Engineer: The target is a MazG-like family protein.

Its sequence: MPNVPKDLDVAKRAKVIEWLKTEVIDQVSRLFKALWEGSTARVGDSLASLIMSSYILGRRLGLPYRELDDLLLEKLRKHKQEGHQLEEWYQDISALEEHMRKR

The starting binder: DDDDDDDDDDDEEDIEEEVFFMLFLYKFLRRLIKVFRESVKESENEERKKYIEEKVDESEKYMKKFVKRAFGKAGVPDPEEIFRIFDKLD

Folding the sequences together gives this model.
């Protein structure tokens, strides 16, 4: 039998994507304003909101939280292997990788 | 003899690293702007399209102000020329 509900899935994904565009740009705008103002508390709040929104969007689109964590770990390994300026200067890639593995 | 003030974070290397980080963020913002503008072409909601474009412009404004302030502290003589170069790179 053909898959009848495909149009409904497309409509739901489109609405989630449109909601995400608004949410992400709002938090990006807040982040840059907080950087200009020097508010470390608001920078942290905006970053936490962006992280939360990313996980929830992934889940709404069928990407479980664990799979997003695995993708992040793989991205960190690739950037470390390819040579990343933040890793060379600060070891930030290695520090985040270690943090993710200990969760 | 070299007396390092380990208790003090007022290091010239911190200023140079801040400028690099701001340039990294500026490049990231330009990529993000490009993504949002491409996806806005697909939107059927004109009010949301206008809202996203306004927030993109607002984000660019604050990032340029922040980067310009950091370049001024580092003694960069013409930070606006740097923005023009990056804008031309597409």
């Amino acid at each position: 039998m053909p898959n009848v509900p495909k149009d409904l899935d497309v409509a739901k994904r489109a609405k989630v994507i449109e909601w995400l565009k608004t949410e992400v740009i709002d938090q990006v705008s807040r982040l840059f304003k907080a950087l200009w103002e020097g508010s470390t508390a608001r920078v942290g709040d905006s970053l936490a909101s962006l992280i939360m929104s990313s996980y929830i969007l992934g889940r709404r689109l069928g990407l479980p939280y664990r799979e997003l964590d695995d993708l992040l770990l793989e991205k960190l390994r690739k950037h470390k292997q390819e040579g990343h300026q933040l890793e060379e200067w600060y070891q930030d890639i290695s520090a985040l990788e270690e943090h993710m593995r200990k969760r | 003899d070299d007396d390092d003030d380990d208790d003090d974070d007022d290091d010239e290397e911190d200023i140079e690293e801040e400028v690099f980080f701001m340039l990294f963020l500026y490049k990231f913002l330009r990529r993000l702007i490009k993504v949002f503008r491409e996806s806005v072409k697909e939107s059927e909601n004109e009010e949301r399209k206008k809202y996203i474009e306004e927030k993109v412009d607002e984000s660019e404004k604050y990032m340029k102000k922040f980067v310009k302030r950091a370049f001024g502290k580092a003694g960069v003589p013409d930070p606006e020329e740097i923005f023009r170069i990056f804008d031309k790179l597409d």

Analyst: All structures and binding effects here are computed, and would take experiments to confirm.

Engineer: The first candidate has M22L, in the binder's first helix. Would it be expected to bind less well than the starting design?

Analyst: No, about as well. Neither has a reliable predicted placement on the target, so there are no contacts to compare. The starting design remains the parent, the best so far and the base for further swaps.

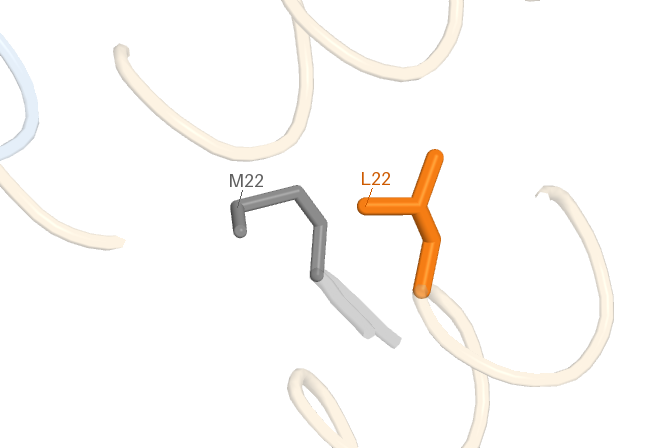
Binder swap M22L, old side chain gray and new one orange, with no target residue near enough to be drawn in blue. Each close-up shows one of several predicted models, with close polar atoms joined by dashes; the text follows the consensus of the predictions, so the two can differ.

Engineer: Does M63K, in the binder's second helix, weaken or strengthen the predicted grip?

Analyst: It weakens it. Neither design docks convincingly, so contacts can't explain why a charged lysine fares worse than methionine.

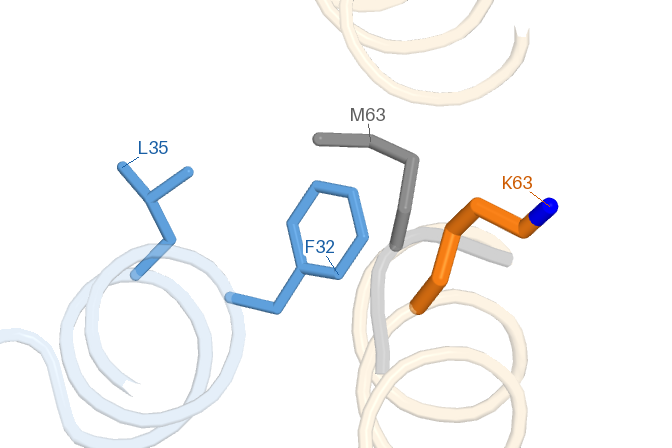
Binder swap M63K beside target F32 and L35.

Engineer: Is predicted binding lower or higher after E58N and R69Y, both in the second helix?

Analyst: Lower. The binder still has no settled position, and the loss can't be assigned to either swap.

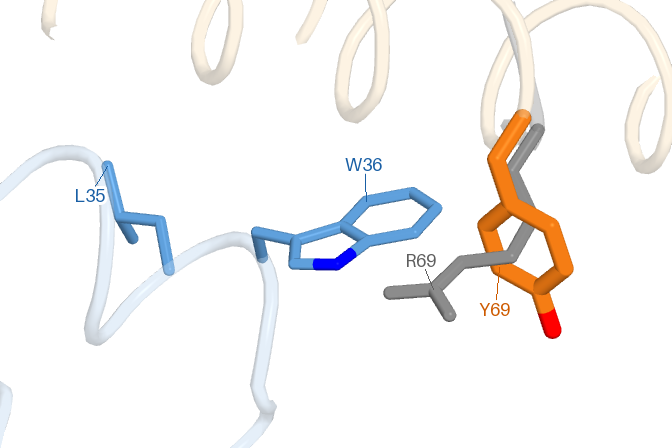
Binder swap R69Y beside target L35 and W36.

Engineer: Does pairing F20Y in the first helix with M63A in the second damage modelled binding?

Analyst: No, it likely stays about level. The placement remains uncertain, and the parent is unchanged.

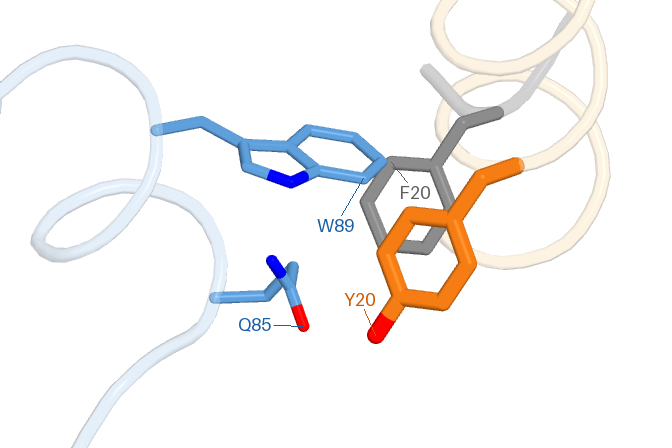
Binder swap F20Y beside target Q85 and W89.

Engineer: Would a candidate with F36L in the first helix and I52R in the second bind less well than the parent?

Analyst: No, it is predicted to bind far better, and becomes the parent. A defined interface appears. Binder L36 rests against target V28. Binder R52 forms a salt bridge with target E18, hydrogen-bonds to the E18 backbone and to T22, and lies against I25. Arginine plausibly suits this patch because its charged tip meets polar partners while its long stem covers a hydrophobic one. The swaps arrive together, though, so neither gets sole credit.

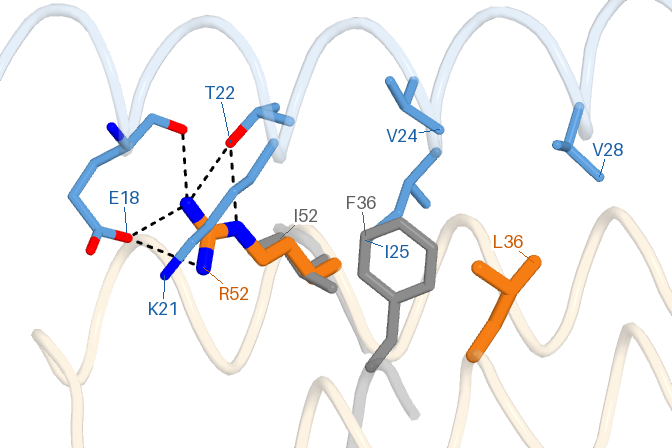
Binder swaps I52R and F36L with target E18, K21, T22, V24, I25 and V28.

Engineer: In the second helix, binder K55 sits near the like charge of target K33, while binder E58 forms a salt bridge with that lysine and hydrogen-bonds to target S29. Do K55H and E58H weaken or strengthen the grip?

Analyst: They greatly weaken the predicted grip, and the binder no longer docks reliably. Losing the glutamate's polar contacts may outweigh any relief from charge repulsion.

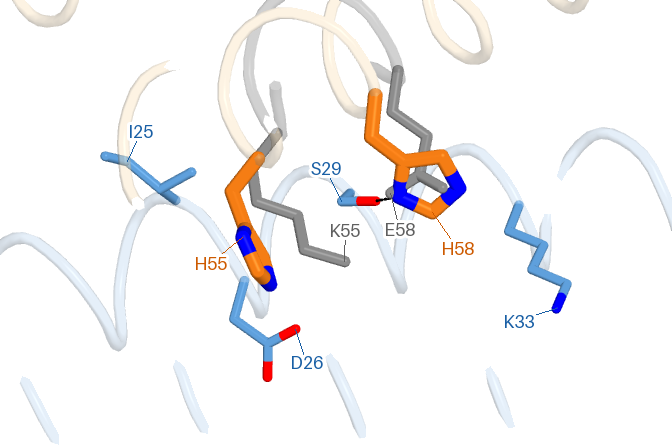
Binder swaps K55H and E58H with target I25, D26, S29 and K33.

Engineer: Farther along that helix, binder K65 and R69 both lie against target W36, and R69 hydrogen-bonds to its backbone. Is binding lower or higher after K65L and R69F?

Analyst: Far lower in the prediction, with no dependable placement. Hydrophobic side chains might seem natural beside tryptophan, but lysine and arginine already offer long nonpolar stems, and phenylalanine can't supply that hydrogen bond. That may be part of the cost.

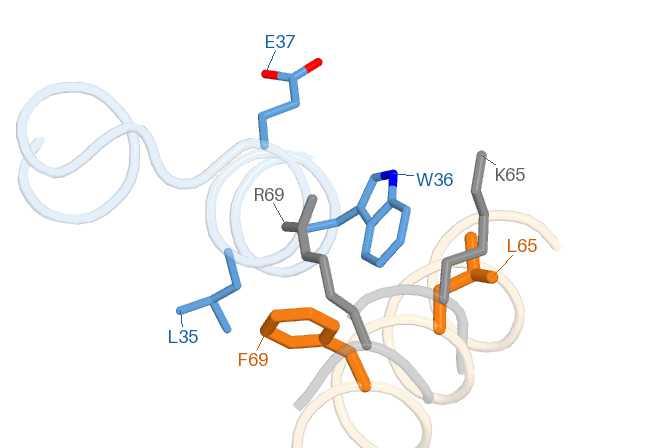
Binder swaps R69F and K65L with target L35, W36 and E37.

Engineer: Binder R52 holds target E18, T22 and I25, and binder Y62, also in the second helix, contacts target F32, K33 and W36. Do R52I and Y62F damage the interface?

Analyst: Yes, modelled binding suffers badly, and the defined interface disappears. Removing the arginine's polar network is the likely cause, though the loss of tyrosine's hydroxyl may contribute.

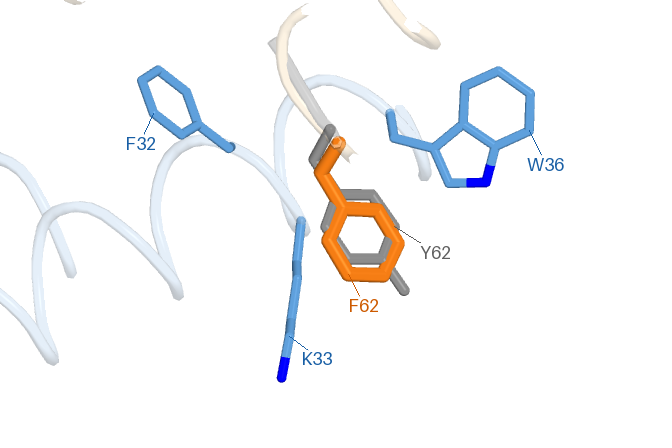
Binder swap Y62F beside target F32, K33 and W36.

Engineer: Binder F66, in the second helix, rests on target L35. Would the F66V candidate bind less well than the parent?

Analyst: No, about as well, by the prediction. Valine touches target L35 and W36, while binder F24 loses contact with target L86, and binder S59 with target F32. A smaller hydrophobic side chain seems adequate here, but the swap isn't kept.

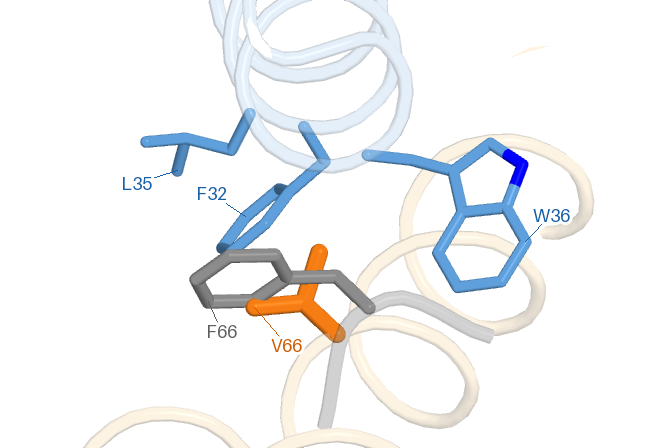
Binder swap F66V beside target F32, L35 and W36.

Engineer: Binder M63 sits against target F32 in this parent. Does M63L weaken or strengthen the grip?

Analyst: It strengthens the predicted grip, and this candidate becomes the parent. Leucine keeps the contact with target F32. In the first helix, binder L32 now meets target V28 and binder I33 meets target F32, although binder F21 and F24 lose target L86 and H84, respectively. The branched, less flexible leucine may help both helices settle around the target's aromatic ring.

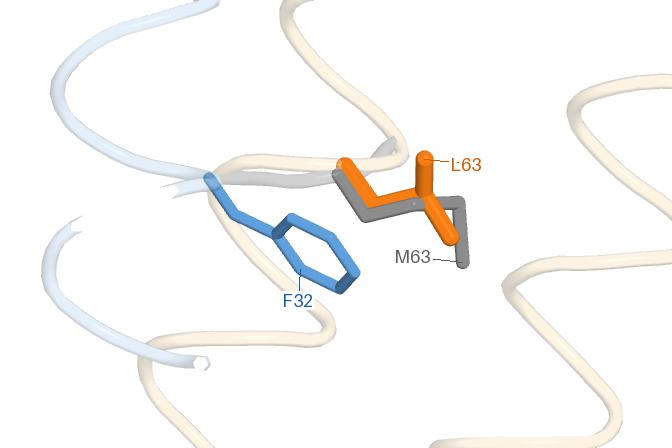
Binder swap M63L beside target F32.

Engineer: Binder R52 still has its salt bridge to target E18, and binder F66 now touches target L35 and W36. Is binding lower or higher after R52Q with F66V?

Analyst: Predicted binding is far lower. Glutamine hydrogen-bonds to target E18 and T22 and touches I25, but the salt bridge is gone. Valine keeps the contacts of F66. Elsewhere, binder S39 gains hydrogen bonds to target K21, and binder Y51 stops packing against target D26. Since F66V alone is about neutral in the previous parent, the missing positive charge is the likelier culprit.

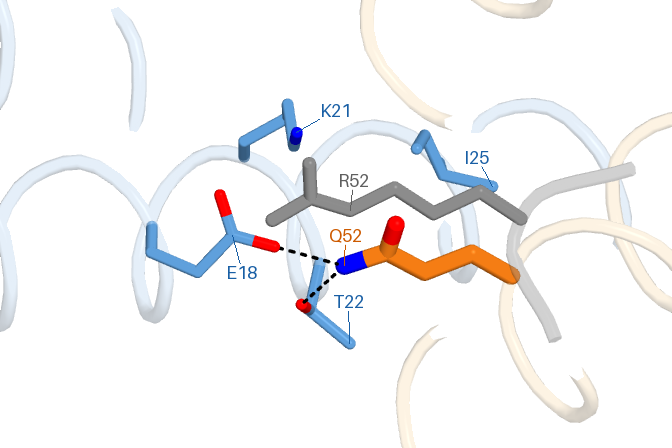
Binder swap R52Q beside target E18, K21, T22 and I25.

Engineer: Binder Y51, in the second helix, lies against target T22 and D26 and hydrogen-bonds to the latter. Does Y51V damage the interface?

Analyst: Yes, computed binding suffers greatly. Valine only grazes target T22. Binder K55 leaves target S29 for a salt bridge with D26, which apparently doesn't compensate. Position 51 seems to need more reach and a hydrogen-bonding group.

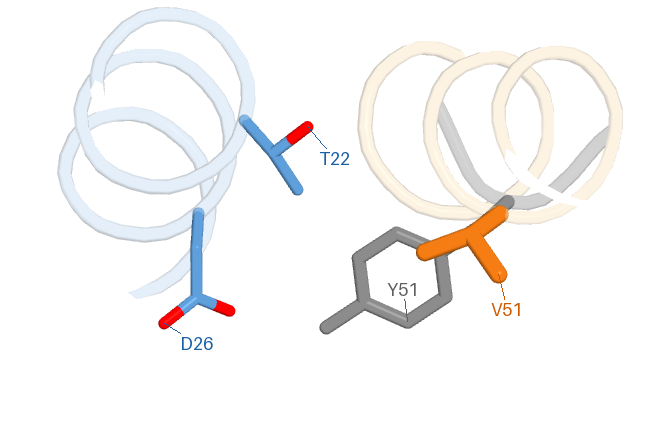
Binder swap Y51V beside target T22 and D26.

Engineer: Binder F20 and F21, in the first helix, both contact target W89. Would a candidate with F20P and F21N bind less well than the parent?

Analyst: No, it is expected to bind about as well, and the parent stays. Proline just brushes target W89, and asparagine hydrogen-bonds to target Y90. Either those aromatic contacts contribute little, or the new bond offsets their loss.

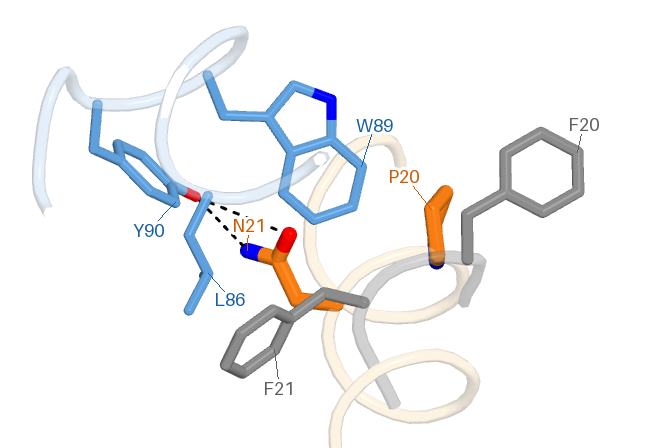
Binder swaps F21N and F20P with target L86, W89 and Y90.

Engineer: Binder R69 lies along target W36 and bonds to its backbone. Does R69V alone weaken or strengthen the grip?

Analyst: It sharply weakens the modelled grip. Valine makes no lasting contact with the target. This isolates position 69, and suggests that arginine's length and hydrogen-bonding tip matter there.

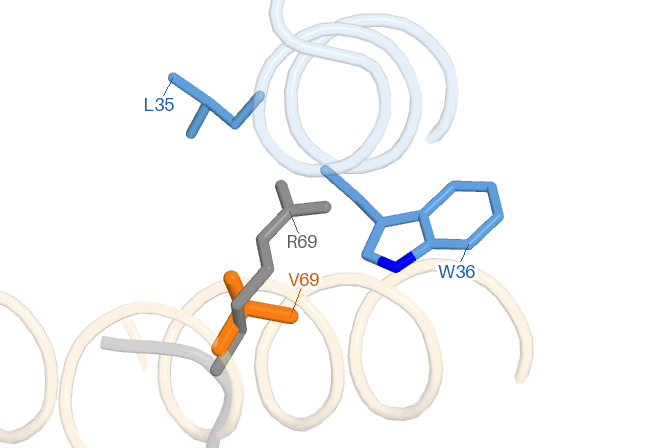
Binder swap R69V beside target L35 and W36.

Engineer: Binder F24, in the first helix, rests on target L86. Is binding lower or higher after F24L together with R69L, which replaces the same arginine at target W36?

Analyst: Far lower, as computed. Binder L24 only skims target Q85, and binder L69 hardly reaches target W36. Losing the arginine could be enough to explain the drop, so the effect of F24L remains unclear.

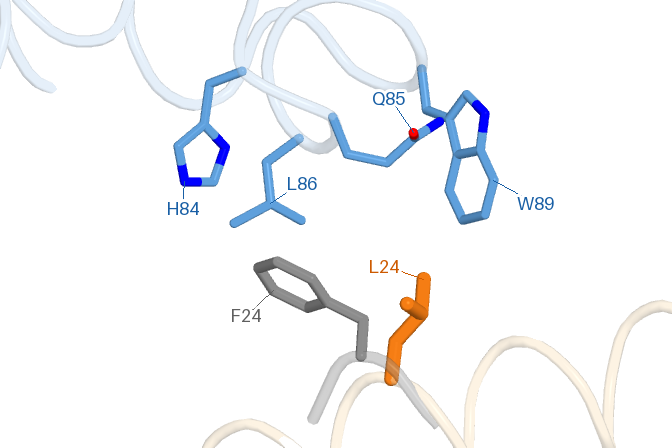
Binder swap F24L beside target H84, Q85, L86 and W89.

Engineer: Binder Y51 contacts target T22 and D26, and binder K55 touches target S29. Do Y51R and K55R damage the interface?

Analyst: Yes, predicted binding suffers severely, and no reliable placement remains. Arginine might look like a good partner for target D26, but perhaps can't reproduce the ring's fit. With paired swaps and no contacts to inspect, that is tentative.

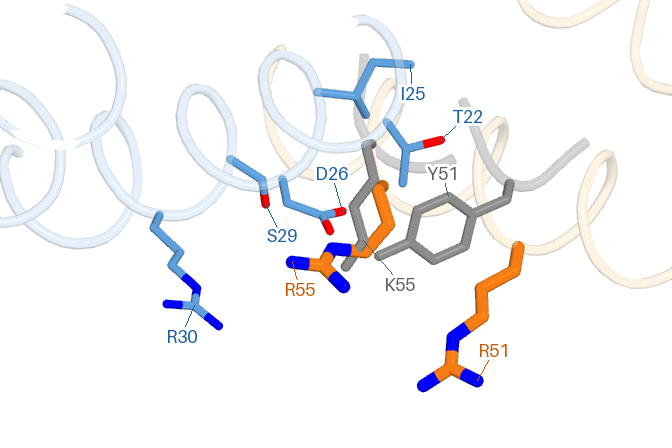
Binder swaps K55R and Y51R with target T22, I25, D26, S29 and R30.

Engineer: Binder S39, in the first helix, has no consistent target contact. Binder S59, in the second, hydrogen-bonds to the backbone of target S29 and touches F32. Would S39I with S59A bind less well than the parent?

Analyst: No, it is predicted to bind better, and both swaps carry forward. Binder I39 meets target K21 and I25, and binder A59 fits against target V28, S29 and F32. Binder L36 and V56 also reach target I25, and binder F24 regains target H84, while binder K55 and E58 lose their contacts with target S29. Broader hydrophobic packing probably outweighs the lost hydrogen bonds, though each swap's share is unknown.

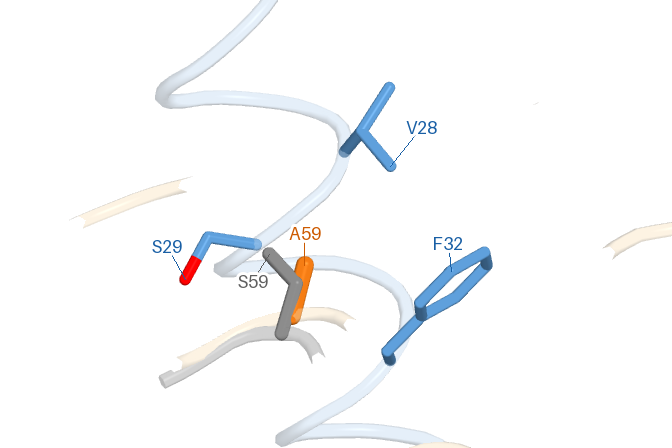
Binder swap S59A beside target V28, S29 and F32.

Engineer: In this parent, binder F20 has no stable contact, and binder Y51 still touches target T22 and bonds to D26. Do F20E and Y51H weaken or strengthen the grip?

Analyst: Neither; the predicted grip is essentially unchanged, and the parent stays. Histidine keeps the hydrogen bond to target D26, binder E20 touches target W89, and binder K55 regains target S29. A ring that can hydrogen-bond may be what lets histidine stand in for tyrosine.

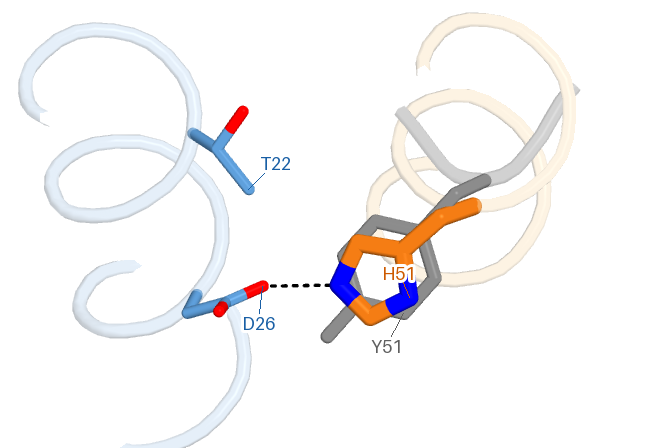
Binder swap Y51H beside target T22 and D26.

Engineer: Which design is best overall?

Analyst: The one carrying F36L, S39I, I52R, S59A and M63L. It has a confidently modelled interface and is predicted to bind far better than the start.

Its sequence: DDDDDDDDDDDEEDIEEEVFFMLFLYKFLRRLIKVLREIVKESENEERKKYREEKVDEAEKYLKKFVKRAFGKAGVPDPEEIFRIFDKLD

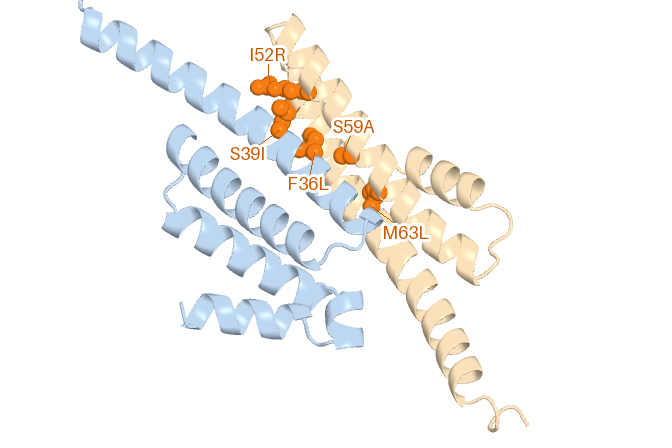
The whole final complex, target pale blue and binder pale orange, with side chains that differ from the start as orange spheres.

Engineer: What does this target want from a binder?

Analyst: The predictions favor a hydrophobic face with an arginine at each end. Binder R52 pairs with target E18 and bonds to T22, while binder R69 lies along target W36 and bonds to its backbone. Between them, target I25, V28 and F32 take nonpolar side chains: leucine at binder 36 and 63, isoleucine at 39 and a small alanine at 59, supported by binder L29, L32, I33 and V56. Binder Y62, K65 and F66 complete the packing around target W36. At binder 51, the predictions favor a ring that can hydrogen-bond to target D26.

Binder F24 covers target H84, Q85, L86 and W89, though its own contribution is unresolved. Binder positions 20 and 21 look tolerant, and 66 accepts valine in one parent. The predictions argue against replacing either arginine, putting valine at binder 51 or lysine at 63, and changing binder K55 and E58 together to histidine beside target K33.